# An antibody Fv against a bacterial rhodanese domain-containing protein

The starting design is an antibody Fv that sits across several loops and a short helical stretch of a bacterial rhodanese domain-containing protein. Every structure here, and every gain, loss or tie, is a computed estimate rather than a measurement.

Target sequence: MIMHARTEEPMAMQLRDKLKQAKELVPSIAPLDAVSRLGRDDVVFVDVRDLHELTKDGTIPGSVHVSRGALEFAIDPKSPAHKKPLSREVTFIVFCASGMRSLLAGQTMLEMGVKNVMSLEGGYTGWRKEGGPSTTASV

Starting design: VH: QVQLVQSGAEMKKPGASVKVSCKASGYEFTDYNMHWVRQAPGQGLEWMGWIAPYNGDANYAQKFQDWVTMTRDTSINTAYMELRLRSDDTAVYYCARLSVSTSSGIKIDWGQGTLVTVSS VL: DIQMTQSPSFLSASVGDRVTITCRASQGIRKLLAWYQQKPGKAPKLLIYAASNLIRGVPSRFGGSGSGTEFTLTISSLQPEDFATYYCQQFYSGLYTFGPGTKVEIK

Predicted structure:
Amino acid sequence: MIMHARTEEPMAMQLRDKLKQAKELVPSIAPLDAVSRLGRDDVVFVDVRDLHELTKDGTIPGSVHVSRGALEFAIDPKSPAHKKPLSREVTFIVFCASGMRSLLAGQTMLEMGVKNVMSLEGGYTGWRKEGGPSTTASV
Amino acid sequence: QVQLVQSGAEMKKPGASVKVSCKASGYEFTDYNMHWVRQAPGQGLEWMGWIAPYNGDANYAQKFQDWVTMTRDTSINTAYMELRLRSDDTAVYYCARLSVSTSSGIKIDWGQGTLVTVSS
Amino acid sequence: DIQMTQSPSFLSASVGDRVTITCRASQGIRKLLAWYQQKPGKAPKLLIYAASNLIRGVPSRFGGSGSGTEFTLTISSLQPEDFATYYCQQFYSGLYTFGPGTKVEIK
């Protein structure tokens, strides 16, 4: 610990601060509204949970799975790991289990030039609570 | 020009399965869900489900959840609907693509229909 | 799944008549309802999307309204080519359930 900061060194951002910044930049969508958009061709759901969460709990049918840790590689069209749907000009609804990882993922997507991104409020848990459809993940 | 071309008519017995194909052309196959809809003779339209060709995920009407399997082969831009048949499953089966876009408008494209006849 | 009903099941009308068809959902579906026209031996034709948005190329005598659980399709002055069966379809929650249909015949 530095007893005297030399030039007011910036404090490390806490998770709370990162989530606050992400929430200011990434619009949220409530589960009931998101459920009403399922099956539309101008909307793509993006599941950023880890694979074991999908195999355990299922996922939203038709969603693109990109774990939070692989996201930048999936977004970049020049990456060998690029996922082609992420370059489409549609609305992306990004979700995780409870809605926090998806805010951070959505911020990353905006920073990398994806234009229309929303985070699913309450995540997959909220989706299921509102009766949203589920499918078994195939890997 | 969007085209959806379905396989030909089928005659089956109860307990058999039927697999109807729908070959798509004129658009990016993996960008749009493919719907399956049937209509028994003299009856109304019945939505069965849709498949997302990107990854093969499907969303079924509850009635069909355990009786129908929707698949696709993206190398030949073809969707499939497989149904385990009962005597009341005689119908024309359609594939359809719904597109909702501000640039190309709201549009539905239908296959020509496939008659599946189930005779006891 | 959401159940859909239509009334009437059948109606007989003359050219020039105003026709109203009602569709009811078993739960609220906001405005996420479409209307289709089907003639014998043909695939259904989409008329109205999201309760009230008339599809390009559909005549202006067709109109839709409603929200929640009750919806109407109106044909303001029935023409000879409008004798057909009309279906509503809800598309709430990624399910695309059709109503049972309303057959419109010439009197």

HC and LC mark the binder's heavy and light chains, each numbered sequentially.

The second heavy-chain loop, CDR-H2, makes the broadest contact. HC W50 lies against target L38, G39 and P61, and HC Y54 against target V64 and P85, while HC N55 and HC D57 hydrogen-bond to the target backbone at S63 and G62, respectively. In CDR-H1, HC D31 pairs with target R88. The light chain meets the helix carrying target L32, D33 and S36.

## The heavy-chain loops and LC 92

Trial 1 is HC D31→Q / HC Y54→G / HC V100→A. The aspartate has a salt bridge and a backbone hydrogen bond to target R88, the tyrosine covers target V64 and P85, and the valine grazes target D41 and D42. The calculation strongly disfavors the variant and gives it no reliable placement. Losing a charge pair and an aromatic surface together is a plausible cause, though the effects cannot be separated.

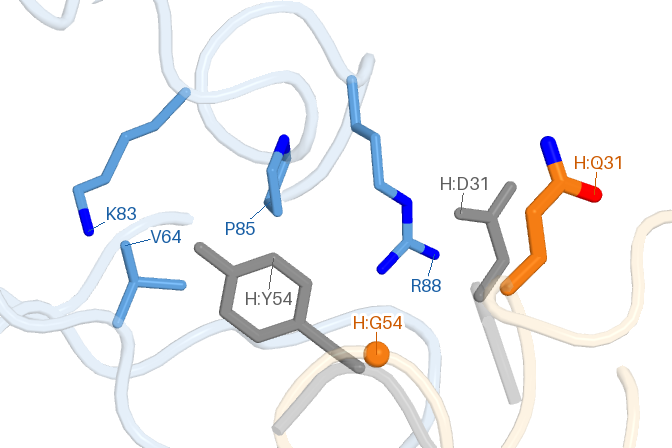
HC D31→Q / HC Y54→G overlaid on the earlier pose near target V64, P85 and R88, with old side chains gray, new ones orange and target residues blue. Dashes in these pictures mark polar contacts in a single prediction; the text goes by what most predictions agree on, which may be fewer bonds.

Trial 2 makes HC Y32→W / HC D57→E / LC L32→N. HC Y32 rests on target D41 and LC L32 on target S36, while HC D57 fits against target P61, G62 and T135. This is a far poorer predicted binder, with no dependable pose. Glutamate keeps the charge but may be too long for the bond to target G62, and either other swap could also contribute.

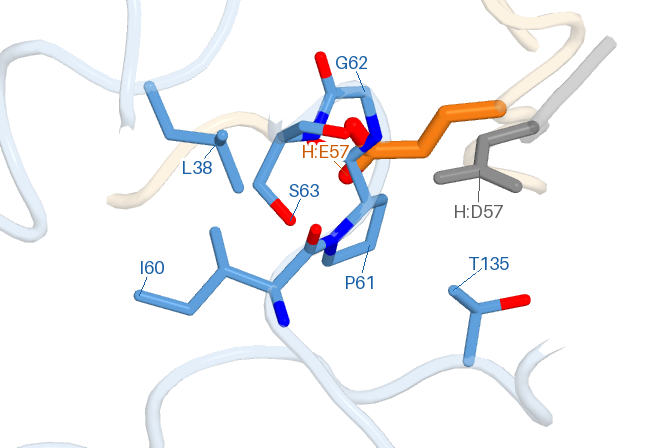
HC D57→E overlaid on the earlier pose beside target P61, G62 and T135.

Trial 3 combines HC T102→K / HC I106→V / LC Y92→F. Neither heavy-chain residue has a lasting target contact, and the tyrosine lies on target L32 and S36. The calculation strongly favors this set, and all three swaps carry forward. Phenylalanine touches the same residues, and the other two positions remain uninvolved. Dropping the hydroxyl may suit the neighboring leucine, but the contacts do not explain so large a gain or assign it to one swap.

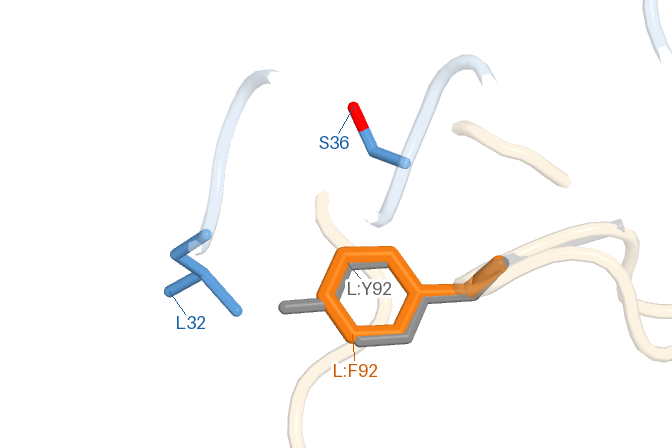
LC Y92→F beside target L32 and S36.

Trial 4 tries HC D31→N / HC Y54→Q / LC F91→L, changing the partner of target R88, the ring over target V64 and P85, and a residue that brushes target S36. It is a much poorer predicted binder than the best design so far, and its placement is uncertain. As in trial 1, both the acid and the HC Y54 ring are gone, suggesting that at least one matters.

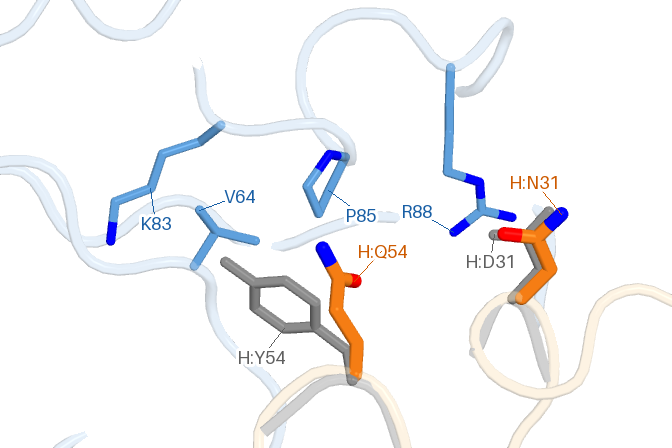
HC D31→N / HC Y54→Q overlaid on the earlier pose near target V64, P85 and R88.

## The target helix

In trial 5, the single swap LC F92→V replaces the ring lying on target L32 and S36. It is disfavored by the calculation. Valine makes no persistent contact, and across the interface HC D31 loses its backbone hydrogen bond to target R88. Being hydrophobic is apparently not enough here: the side chain probably also needs the length to reach the helix.

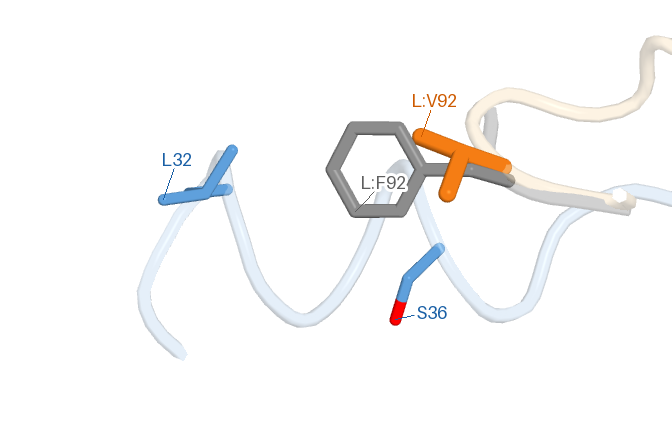
LC F92→V beside target L32 and S36.

Trial 6 is HC A58→W / LC R30→Y / LC L32→Y. The alanine skims target P61 and T135, the arginine touches target L32 and forms a salt bridge with target D33, and the light-chain leucine meets target S36. A far poorer predicted binder results, with no well-defined pose. Three new aromatic side chains may crowd the interface.

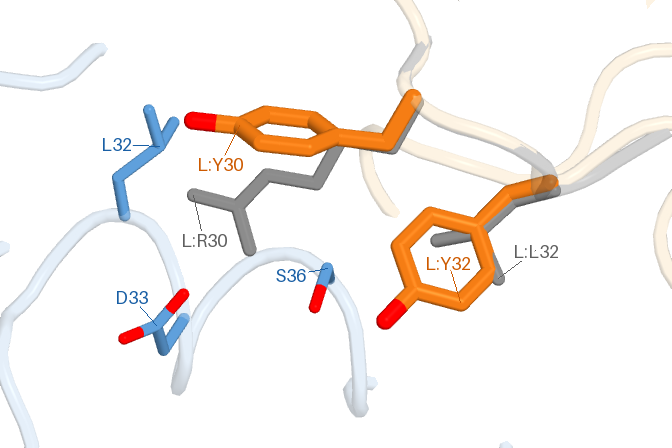
LC R30→Y / LC L32→Y overlaid on the earlier pose by target L32, D33 and S36.

## The target loops under CDR-H1 and CDR-H2

Trial 7 makes only HC Y32→H, where the tyrosine rests against target D41. The calculation is essentially indifferent, so tyrosine stays. Histidine keeps the contact and adds a hydrogen bond to target D41. Elsewhere, HC V100 settles against target D42 and LC R30 leaves target L32. The new hydrogen bond may merely repay the cost of taking its partners away from water.

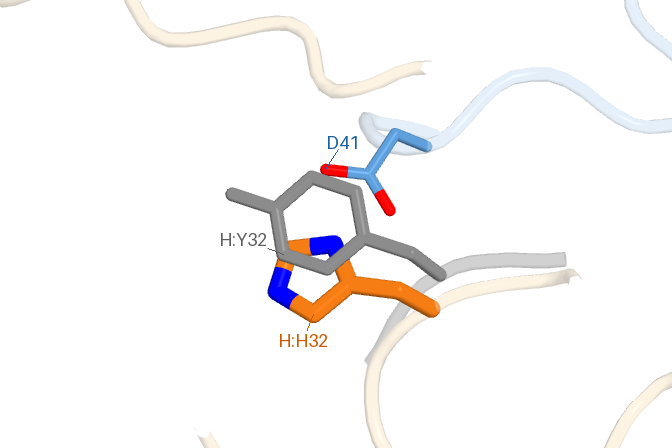
HC Y32→H next to target D41.

Trial 8 is HC D57→N alone. The aspartate nestles against target P61, G62 and T135 and hydrogen-bonds to the backbone of that glycine. The swap is strongly disfavored by the calculation, and the Fv cannot be placed reliably. Because asparagine is nearly the same shape, the likely requirement is the carboxylate itself, for its charge or its ability to accept hydrogen bonds on both oxygens.

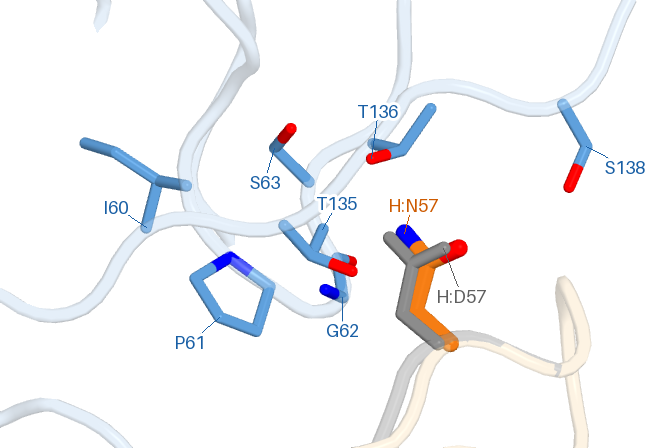
HC D57→N overlaid on the earlier pose among target P61, G62, T135 and S138.

Trial 9 brings together HC N33→D / HC W50→F / LC S93→T. The asparagine bonds to the backbone of target G39, the tryptophan covers target L38, G39 and P61, and the serine lightly touches target V35, S36, L38 and P133. The variant is a much poorer predicted binder and yields no trustworthy pose. A smaller ring may leave a gap, and a new acid may sit badly near target D41 and D42, but neither idea is tested alone.

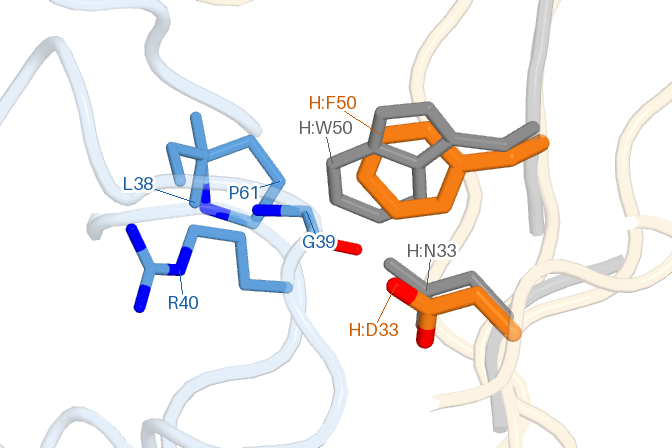
HC N33→D / HC W50→F overlaid on the earlier pose near target L38, G39 and P61.

## CDR-L1 and CDR-L3

Trial 10, LC R30→L, replaces the arginine that lies on target L32 and pairs with target D33. Predicted binding is about the same, and the swap is not kept. Leucine only grazes target S36, so the salt bridge seems to be worth little, as is common for charge pairs exposed to water.

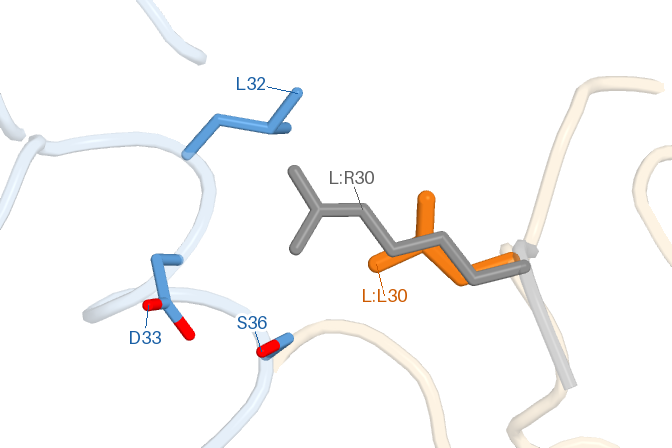
LC R30→L near target L32, D33 and S36.

Trial 11, LC Y96→D, replaces a tyrosine in marginal contact with target L38, G39 and R40. This is a better predicted binder and becomes the best design so far. The aspartate has no stable target contact, but the interface shifts. HC N59 gains packing against target P61, HC V100 against target D42, and LC L95 against target P133. Meanwhile HC N33 loses its bond to target G39, LC R30 leaves target L32, and LC F92 leaves target S36. Removing the ring may let the Fv settle differently, and longer-range attraction to target R40 is also possible.

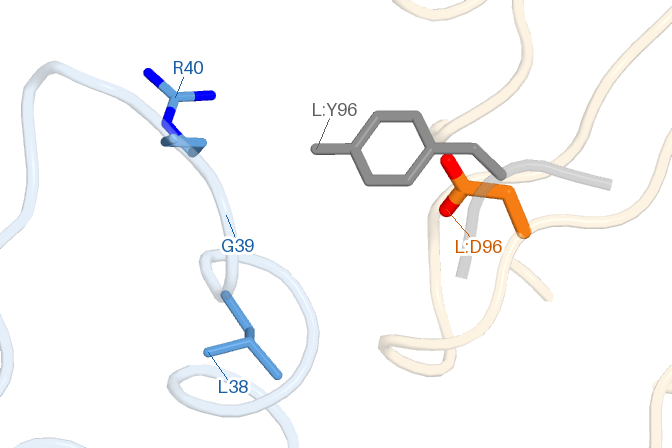
LC Y96→D near target L38, G39 and R40.

## CDR-H2 and the light-chain contact with the helix

Trial 12 is HC D31→W / HC D57→Y / HC V100→Y. HC D31 still pairs with target R88, and HC D57 now bonds to target S138 as well as G62. HC V100 lies against target R40 and D42, with a backbone hydrogen bond to target D41. The calculation strongly disfavors the set and finds no convincing pose. Losing HC D57 could be enough, judging by trial 8, and the added bulk may compound it.

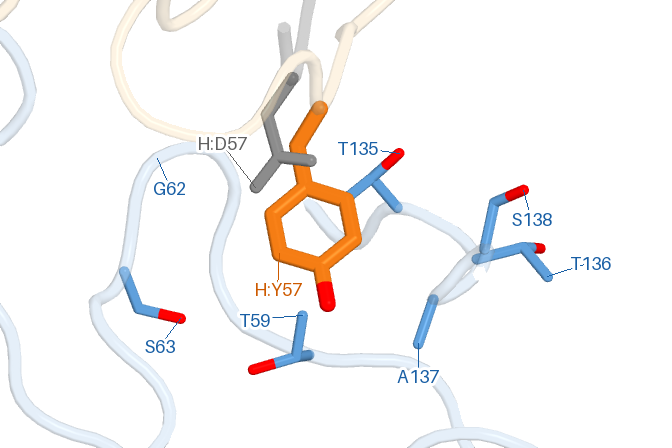
HC D57→Y among target G62, S63, T135 and S138.

Trial 13 makes HC N33→L / HC A58→V / LC F92→N. The asparagine now just brushes target G39, the alanine skims target P61 and T135, and the phenylalanine rests on target L32. The result is a far poorer predicted binder. HC L33 packs against target G39 and HC V58 grazes target P61, but LC N92 only brushes target V35 and S36. The contacts of HC N59 with target P61 and LC L95 with target P133 also disappear. The missing ring is one likely cause.

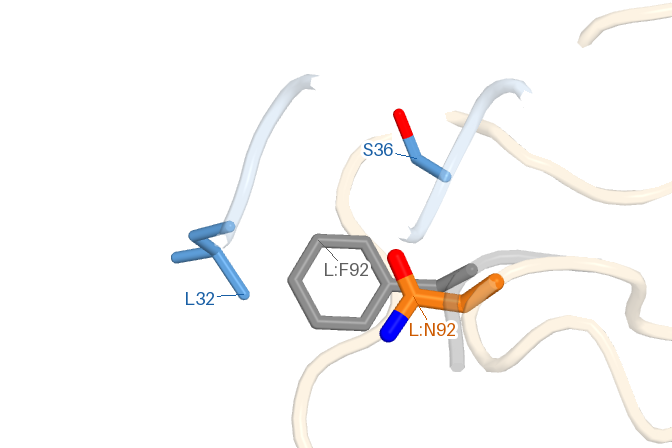
LC F92→N, as part of the triple swap, beside target L32 and S36.

Trial 14 isolates LC F92→N, again removing the ring from target L32. It is strongly disfavored by the calculation. Asparagine makes only glancing contact with target L32, V35 and S36. HC N33 regains its bond to target G39, and LC R30 both touches target L32 and bonds to its backbone, yet these do not compensate. A short polar side chain seems a poor partner for the target's leucine, and this swap could account for trial 13 by itself.

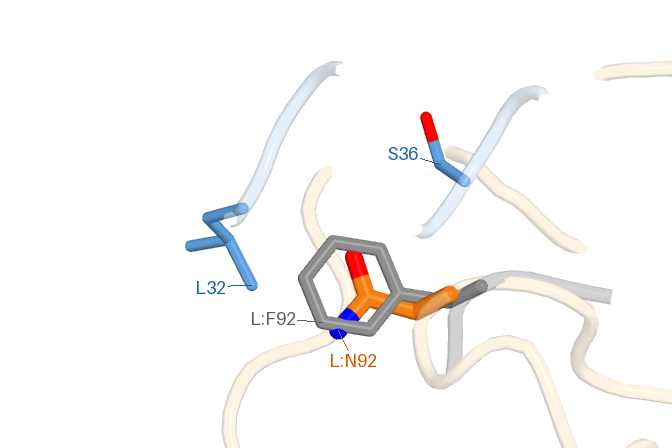
LC F92→N alone, beside target L32 and S36.

Trial 15 combines HC Y32→H / HC D57→N / HC L98→N. The tyrosine rests on target D41, the leucine grazes it, and the aspartate bonds to target G62 and S138. This variant is a much poorer predicted binder. Histidine again bonds to target D41, which HC N98 still grazes. HC N57 keeps the aspartate's contacts except the bond to target S138. Other contacts shuffle: LC G94 gains a backbone bond with target L38, for example, while HC N59 leaves target P133. Given trials 7 and 8, the lost carboxylate is the main suspect, even though the amide looks well placed.

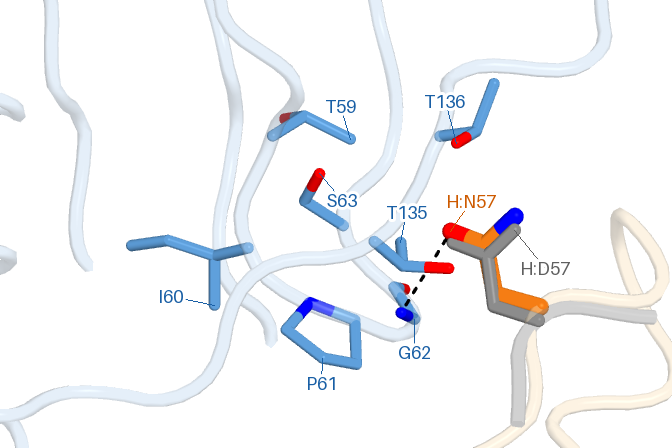
HC D57→N among target P61, G62 and T135.

Trial 16 tries HC Y54→H / LC F92→W / LC S93→P. The tyrosine covers target V64 and P85, the phenylalanine meets target L32, and the serine skims target V35 and P133. The calculation disfavors it by a wide margin. Tryptophan lies on target L32 and V35, and proline on target V35 and L38, though LC L95 leaves target P133. Histidine trades the tyrosine's packing for a bond to the backbone of target G62. Uncovering target V64 and P85 may be the cost, consistent with trials 1 and 4, but proline could also strain CDR-L3.

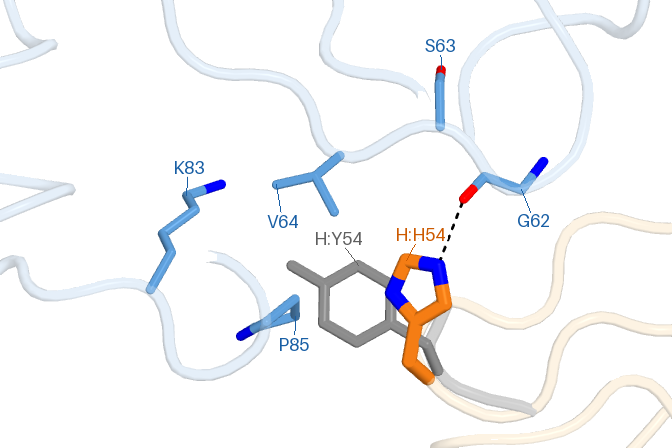
HC Y54→H near target G62, V64 and P85.

Trial 17 is HC G56→V / HC D57→Y / LC R30→Y. The glycine lies just within reach of target S138, the aspartate bonds to target G62 and S138, and the arginine pairs with target D33. It comes out a far poorer predicted binder, without a credible pose. Loss of the aspartate is again a likely cause, and valine may not tolerate the backbone shape that glycine allows.

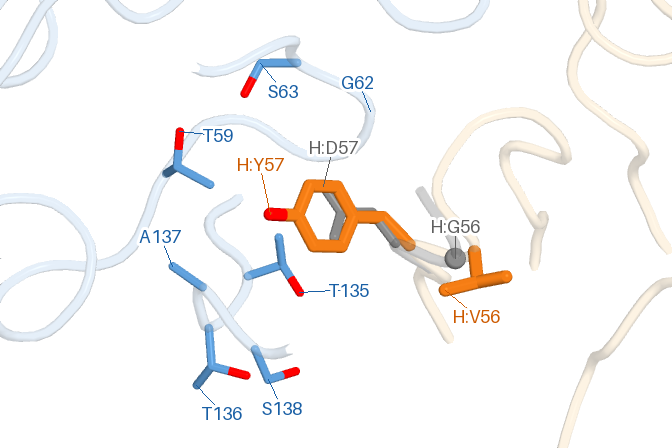
HC G56→V / HC D57→Y near target G62, T135 and S138.

## The whole interface

The best design overall comes from trial 11. It carries HC T102→K / HC I106→V / LC Y92→F / LC Y96→D and is a far better predicted binder than the start, with a confidently modelled interface.

Final design: VH: QVQLVQSGAEMKKPGASVKVSCKASGYEFTDYNMHWVRQAPGQGLEWMGWIAPYNGDANYAQKFQDWVTMTRDTSINTAYMELRLRSDDTAVYYCARLSVSKSSGVKIDWGQGTLVTVSS VL: DIQMTQSPSFLSASVGDRVTITCRASQGIRKLLAWYQQKPGKAPKLLIYAASNLIRGVPSRFGGSGSGTEFTLTISSLQPEDFATYYCQQFFSGLDTFGPGTKVEIK

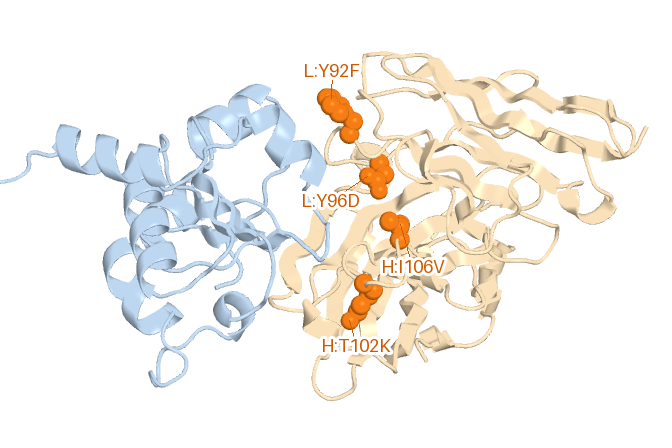
The final complex, with the target pale blue, the binder pale orange and side chains that differ from the start shown as orange spheres.

The predictions most clearly favor aspartate at HC 57, against the backbone of target G62, and phenylalanine at LC 92, against target L32. Single swaps support both. They also favor keeping an acid at HC 31 for target R88, tryptophan at HC 50 over target L38 and P61, and tyrosine at HC 54 over target V64 and P85, though that evidence comes only from combined swaps. HC V100 and HC S101 complete the modelled interface with packing and hydrogen bonds along target R40 to D42.

At LC 96, aspartate is favored over tyrosine, apparently indirectly, while histidine at HC 32 and leucine at LC 30 make little difference. The calculations argue against replacing HC D57, even with a close relative, against short side chains at LC 92, and against adding several bulky aromatics at once. An extra hydrogen bond is not, by itself, a reason to expect a better binder.